# Mutating a minibinder against FliS

The target was the flagellar secretion chaperone FliS.

Target sequence: MQIRRGAQAYARVGLETAVMSASPHQLIVLLFDGLDKAILQARWAIEQGDIAMKGAMLSKAIAIIDEGLRAALDVEKGVIGEDLERLYAYMSHSLVKVNASNDLDLLGHVEQLAGDIGGAWRAIAPGA

Starting binder: MEKKRKRYYMAFIGAAFILLKALGSDAPPEMLEMAEKIHEAYKSGDEEAIDEYSEEELEEFFQQMMAELEKQAQ

A model of the two together, with the target as the first chain:
């Protein structure tokens, strides 16, 4: 009854829906969204020769991985967590190399991994 | 275990802080300041900082941060 009556409250106040959607899982999805954007911006900066923007965007991507995604993974520890930690480490180290080399093929590999892992997280979340 | 759940929320508050900063968010300065304090305490393993907050306070703060992140995603 309370949940079904909540349907009208849903229509009136989106704020209650936003509070119910707040979760560690949703944060991970949003972190991947931010990572994808930073990688896209870094690619554009490399293509334009914009060294300052490249450094800024790659630094954002690295922080999202190393301080966001890896911190969230650190509390979940399990078998899949070890494999995922290795993938995050590969991505972070690769972005450091991209900053030094402008290697767009390597950046593309990181972009593909981010898409694959982020997609897996989105597939787990109830929302469709 | 309440202490484990506190660390859980502190880790996620730190991750949310990193994302708000990465987005160039205009989130309330007091939210960013508190989130930064919690993020640094988590990274350093500061046990006294863990005891400073209840699990309910950390969960409520995390939900406030998520609401801010959702506004930025609009």

All structures were generated computationally, and the effects on binding were predicted from them rather than measured.

## The hydrophobic patch and its polar rim

The first mutant of the starting binder was A16->L + K43->R. Binder A16 lay against target L27, and binder K43 formed a salt bridge with target E67. It ranked far lower than the parent, meaning the best design so far. No reliable binding mode emerged. Arginine kept the charge, so crowding by leucine seemed the likelier cause.

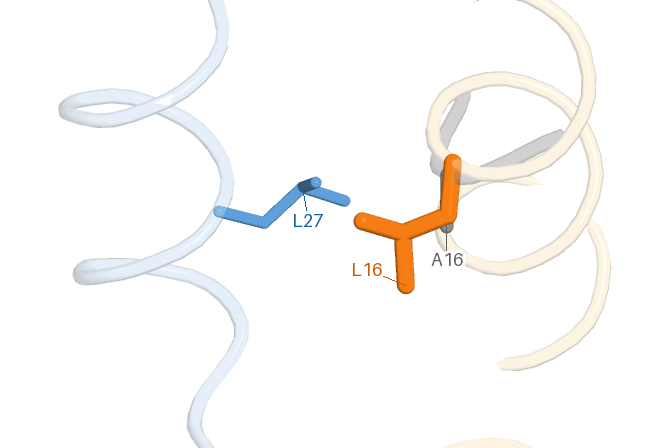
A16->L near target L27, with the old side chain gray, the new one orange and target residues blue. In every panel, a dashed line is a polar contact in that particular model; the description keeps to bonds found in a majority of the models.

I18->L + Y42->N changed an isoleucine touching target A63 and E67 and a tyrosine hydrogen-bonded to target D74. Predicted binding was greatly reduced, and the binder's placement became uncertain. Asparagine may have been too short to reach, or leucine's shape may have fitted poorly.

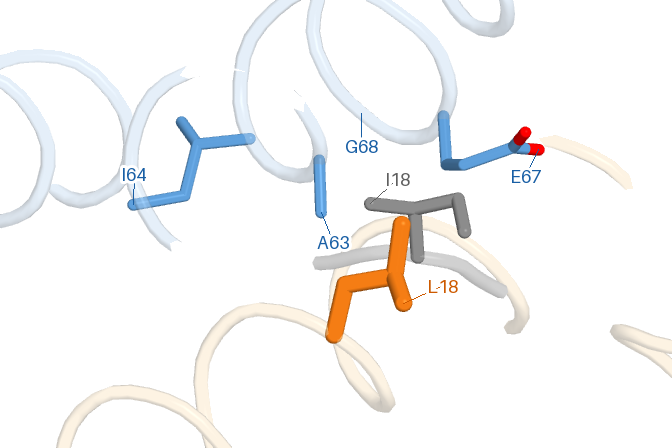
I18->L near target A63, I64 and E67.

In helix 4, F62->Y + M66->V replaced a ring lying on target S23, P24 and L27 and a methionine against target Q26 and L27. This was a much poorer predicted binder, without a trustworthy complex. Burying a hydroxyl or losing methionine's reach could have been responsible.

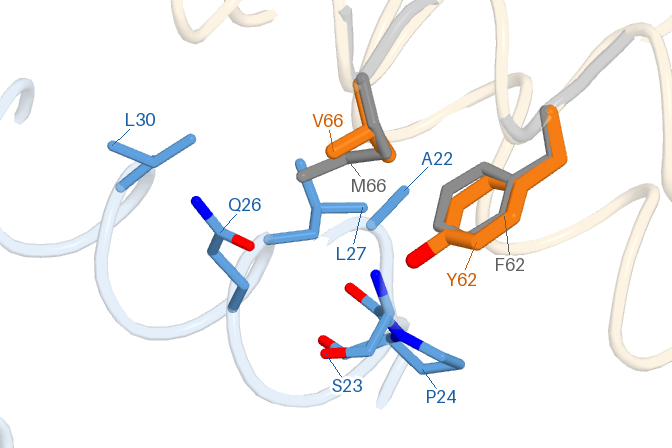
F62->Y + M66->V by target S23, P24, Q26 and L27.

I18->K + Y42->M returned to the isoleucine on target A63 and E67 and the tyrosine bonded to target D74. It ranked far lower and could not be placed reliably. Lysine probably made a poor packing substitute despite the nearby glutamate, and methionine lacked the hydroxyl.

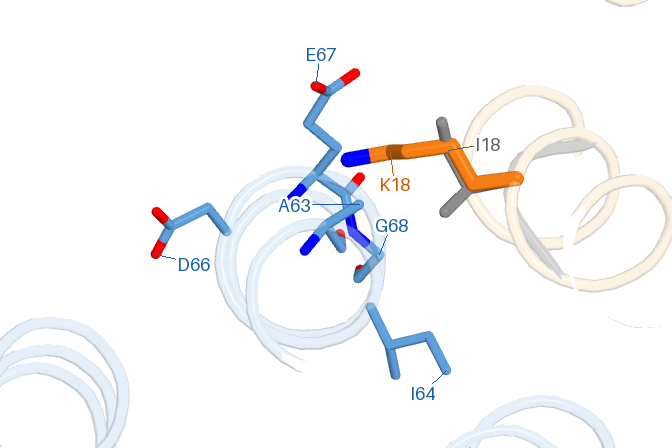
I18->K near target A63, D66 and E67.

A15->I + E70->S enlarged an alanine facing target G68 and shortened a glutamate hydrogen-bonded to target Q26. Predicted binding was essentially unchanged, and the parent stayed. In a shifted pose, isoleucine also reached target L27, L31, A71 and A72, while serine had no steady partner and binder H39 lost its hydrogen bond to target E67. Gains and losses may have cancelled.

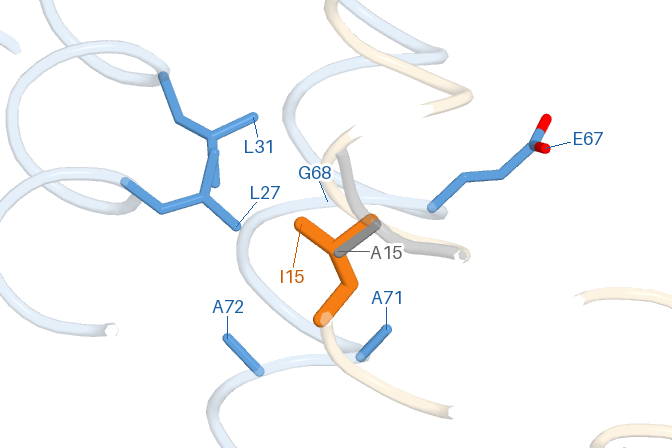
A15->I among target L27, L31, G68, A71 and A72.

## Helix 1, its loop and the interface edges

F12->Y + G24->D changed a ring contacting target P24, L27, A72 and V75 and a loop glycine without a steady partner. Predicted binding was greatly improved, and this became the parent. As the pose shifted, tyrosine kept most of the packing and hydrogen-bonded to target E76, while aspartate formed a salt bridge with target K60. Either new polar pairing, or both, could explain the gain.

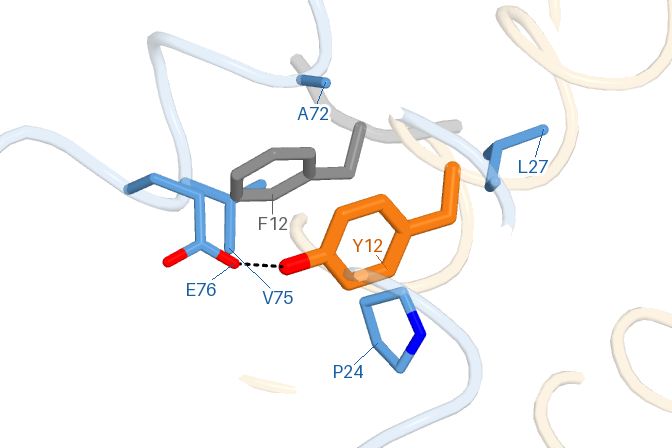
F12->Y among target P24, L27, A72, V75 and E76.

E59->Y + Q63->Y put rings at helix 4 positions that had no consistent target contact. The mutant ranked lower. Neither tyrosine found a partner, and although binder M66 gained contact with target S23, binder E70 lost its hydrogen bond to target Q26. The cost may have been indirect.

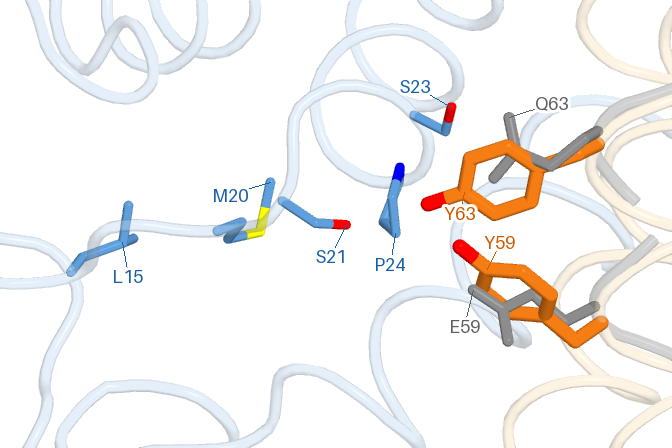
E59->Y + Q63->Y near target M20, S21 and S23.

In I18->K + Q64->S, the isoleucine had touched target A63, I64 and E67, while the glutamine had no steady contact. Predicted binding was sharply reduced, with no dependable pose. The recurrence of lysine suggested that binder position 18 needed nonpolar packing, though that mutation was never tested alone.

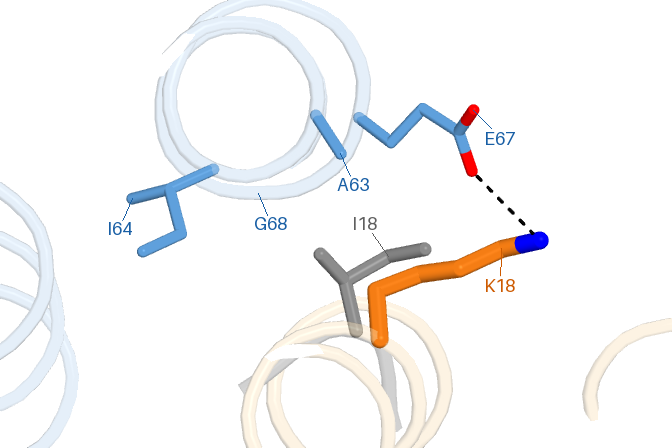
I18->K beside target A63, I64, E67 and G68.

Y8->N + M31->L replaced a tyrosine against target V75 and a helix 2 methionine with no regular target partner. It was a better predicted binder and became the parent, retaining F12->Y + G24->D. Asparagine still touched target V75 and leucine gained no partner, so the contacts did not explain the improvement.

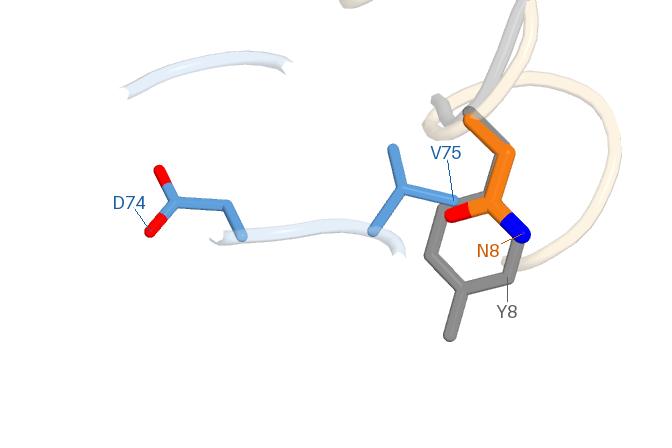
Y8->N near target D74 and V75.

## The central face and the K60 side of FliS

A15->L + E70->I altered the alanine over target G68 and a glutamate now only grazing target Q26. It ranked far lower, with no convincing complex. Size alone seemed an inadequate explanation, since isoleucine had been tolerated at binder position 15 in an earlier parent. Leucine's shape, the accompanying mutation or the changed parent may have mattered.

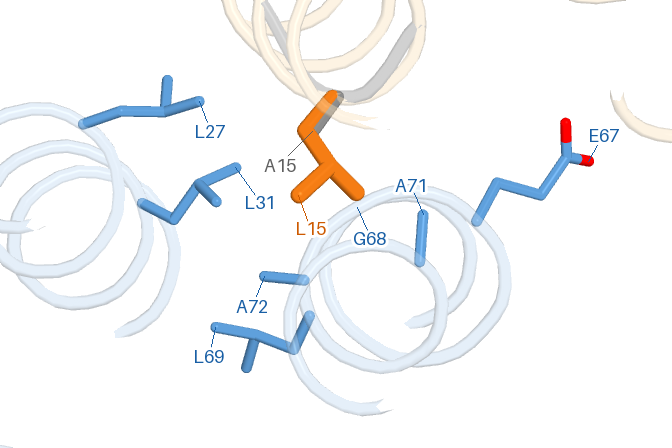
A15->L among target L27, L31, G68 and A72.

A15->L + L19->P changed that alanine facing target G68 along with a leucine resting on target L30 and L31. Predicted binding was greatly reduced and the pose was unresolved. Proline, which lacks a backbone NH, may have distorted helix 1, adding to any cost of the new leucine.

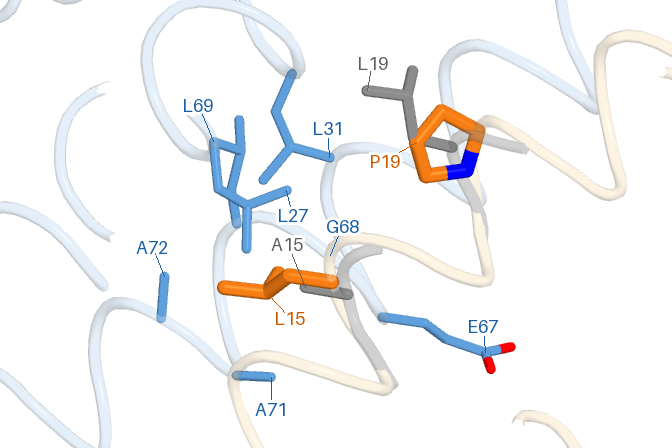
A15->L + L19->P near target L27, L31 and G68.

Y42->F + F62->I removed the hydroxyl bonded to target D74 and the ring covering target S23, P24 and L27. The result was a far poorer predicted binder that could not be positioned with confidence. The lost hydrogen bond, the smaller packing surface or both were plausible causes.

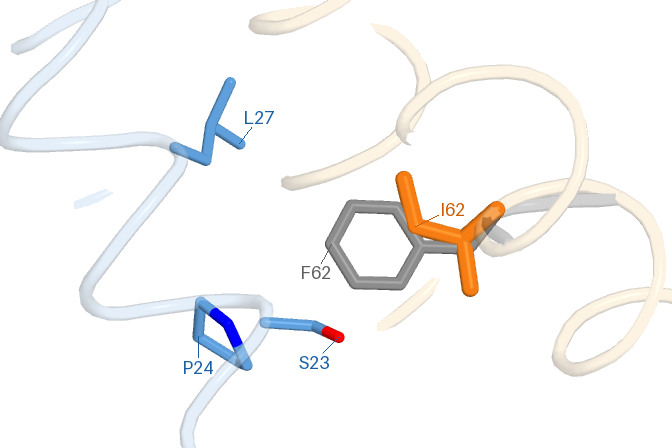
F62->I beside target S23, P24 and L27.

In A22->L + E70->V, the alanine had nestled against target K60 and I64, hydrogen-bonding to that lysine through its backbone, and the glutamate had skimmed target Q26. The mutant ranked far lower. Both replacements kept those contacts, but binder D24 lost its salt bridge to target K60, and binder I18 left target A63. Leucine's bulk may have displaced its neighbours.

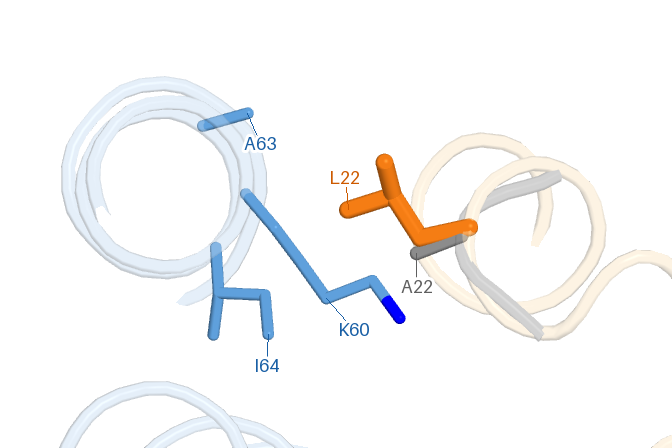
A22->L near target K60, A63 and I64.

Y12->L + L19->K replaced the tyrosine spanning target P24, L27, A72, V75 and E76 and the leucine on target L30 and L31. Predicted binding was severely reduced, leaving no credible arrangement. Leucine could not supply tyrosine's hydrogen bond, and lysine probably brought charge onto a greasy surface.

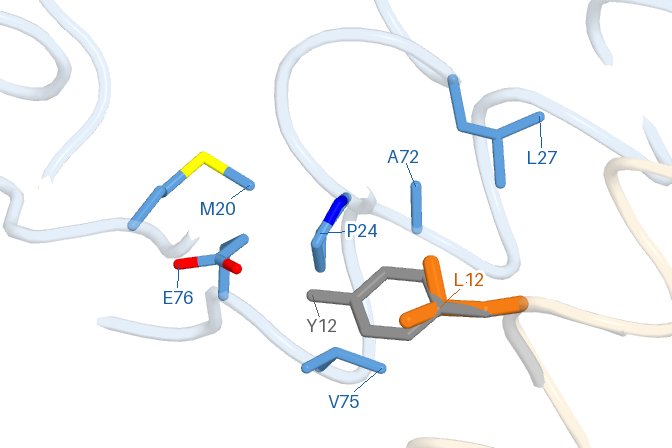
Y12->L among target P24, L27, V75 and E76.

A22->G + H39->Y changed the alanine against target K60 and I64 and a histidine that touched and hydrogen-bonded to target E67. This ranked far below the parent. Both positions kept their hydrogen bonds but lost their packing, and the salt bridges from binder D24 and K43 disappeared. Glycine may have loosened the helix end, or tyrosine may have disturbed the rim.

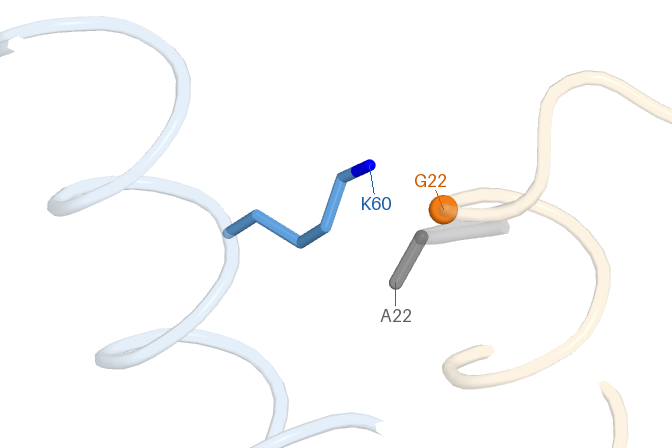
A22->G beside target K60.

A15->P + L69->A altered the alanine on target G68 and a leucine brushing target L27 and L30. It was a much poorer predicted binder. Proline also reached target A71 and A72, but the pose moved and binder Y42 lost its hydrogen bond to target D74. Helix strain may have outweighed the added contact.

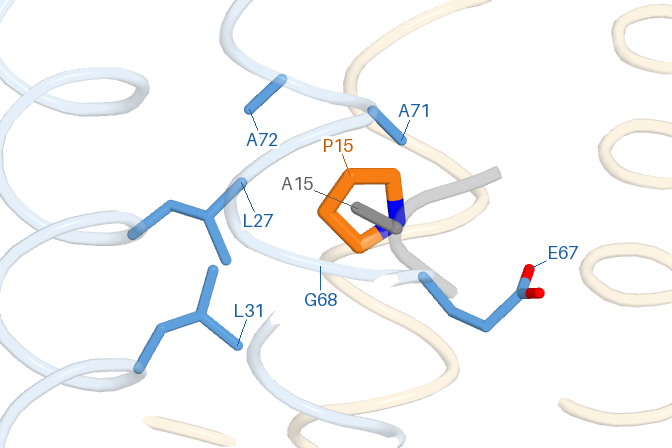
A15->P near target G68, A71 and A72.

## The FliS surface from S23 to L31

A16->Y + L19->V enlarged an alanine lightly touching target L27 and shortened the leucine on target L30 and L31. Predicted binding was greatly reduced, with no well-defined complex. The ring may have lacked room, and valine may have fallen short of the target leucines.

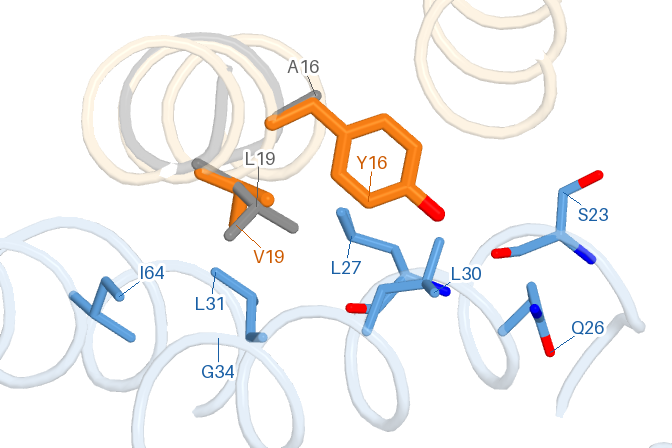
A16->Y + L19->V near target L27, L30 and L31.

Q63->E + M66->N changed a glutamine that by now hydrogen-bonded to target S23 and the methionine against target Q26 and L27. The mutant ranked far lower. Glutamate kept the bond, while asparagine traded methionine's packing for a hydrogen bond to the backbone of target S23. That probably did not repay the lost hydrophobic contact.

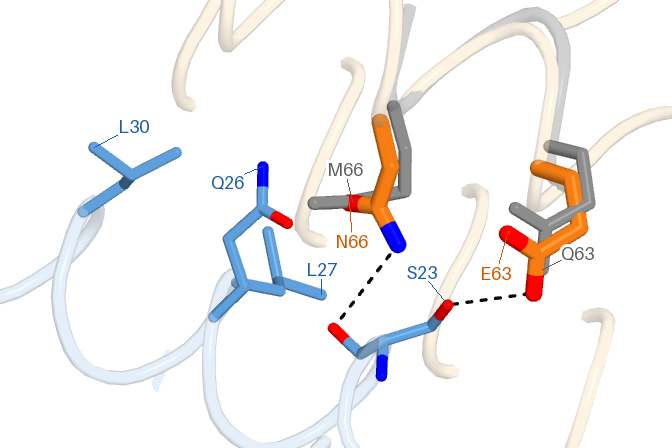
Q63->E + M66->N beside target S23, Q26 and L27.

Q63->H + M66->T again replaced the partners of target S23, Q26 and L27. It was a far poorer predicted binder. Neither new residue held a steady contact, suggesting that the shorter, stiffer side chains could not reach the target.

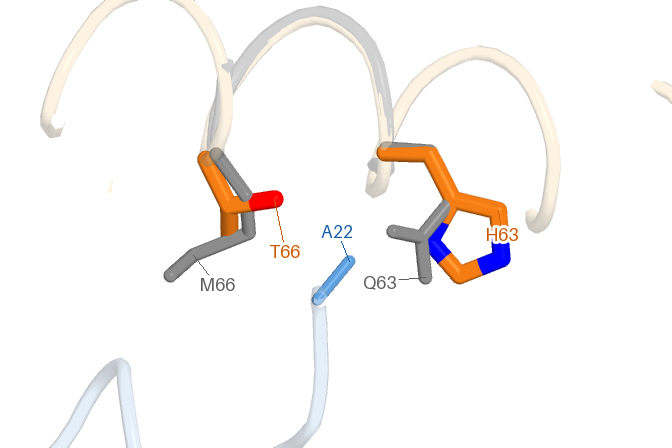
Q63->H + M66->T near target A22.

## The whole interface

The best design carried Y8->N + F12->Y + G24->D + M31->L. It ranked far higher than the start and had a confidently modelled interface.

Final binder: MEKKRKRNYMAYIGAAFILLKALDSDAPPELLEMAEKIHEAYKSGDEEAIDEYSEEELEEFFQQMMAELEKQAQ

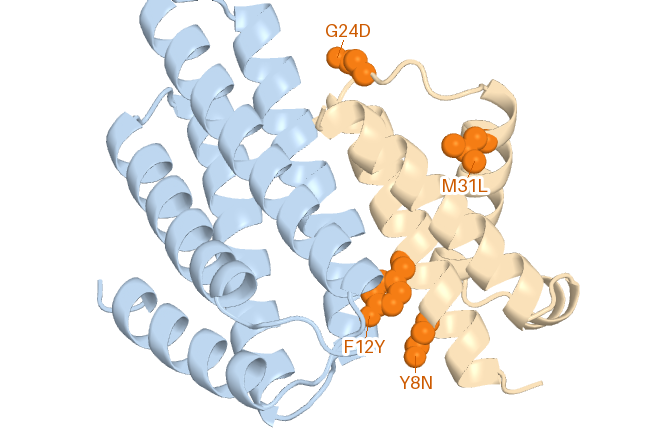
The final complex, with FliS pale blue, the binder pale orange and the mutated side chains as orange spheres.

The predictions favored a hydrophobic centre: binder Y12, L19, F62 and M66 together covered target P24, L27, L30 and L31 with rings and long nonpolar chains, while binder I18 lay against target A63 and E67. Alanine appeared to suit binder positions 15, 16 and 22, although one mutant tolerated isoleucine at 15.

Around that centre, they favored matched polar partners. The largest gain added binder Y12's hydroxyl at target E76 together with binder D24's charge at target K60. The best design also paired binder H39 and K43 with target E67, binder Y42 with target D74, and binder Q63 with target S23.

The predictions argued against proline in helix 1, lysine at binder positions 18 and 19, bulk at 16 and 22, glycine at 22, and shorter side chains at 66. Because mutations came in pairs, these single-position preferences remained inferences.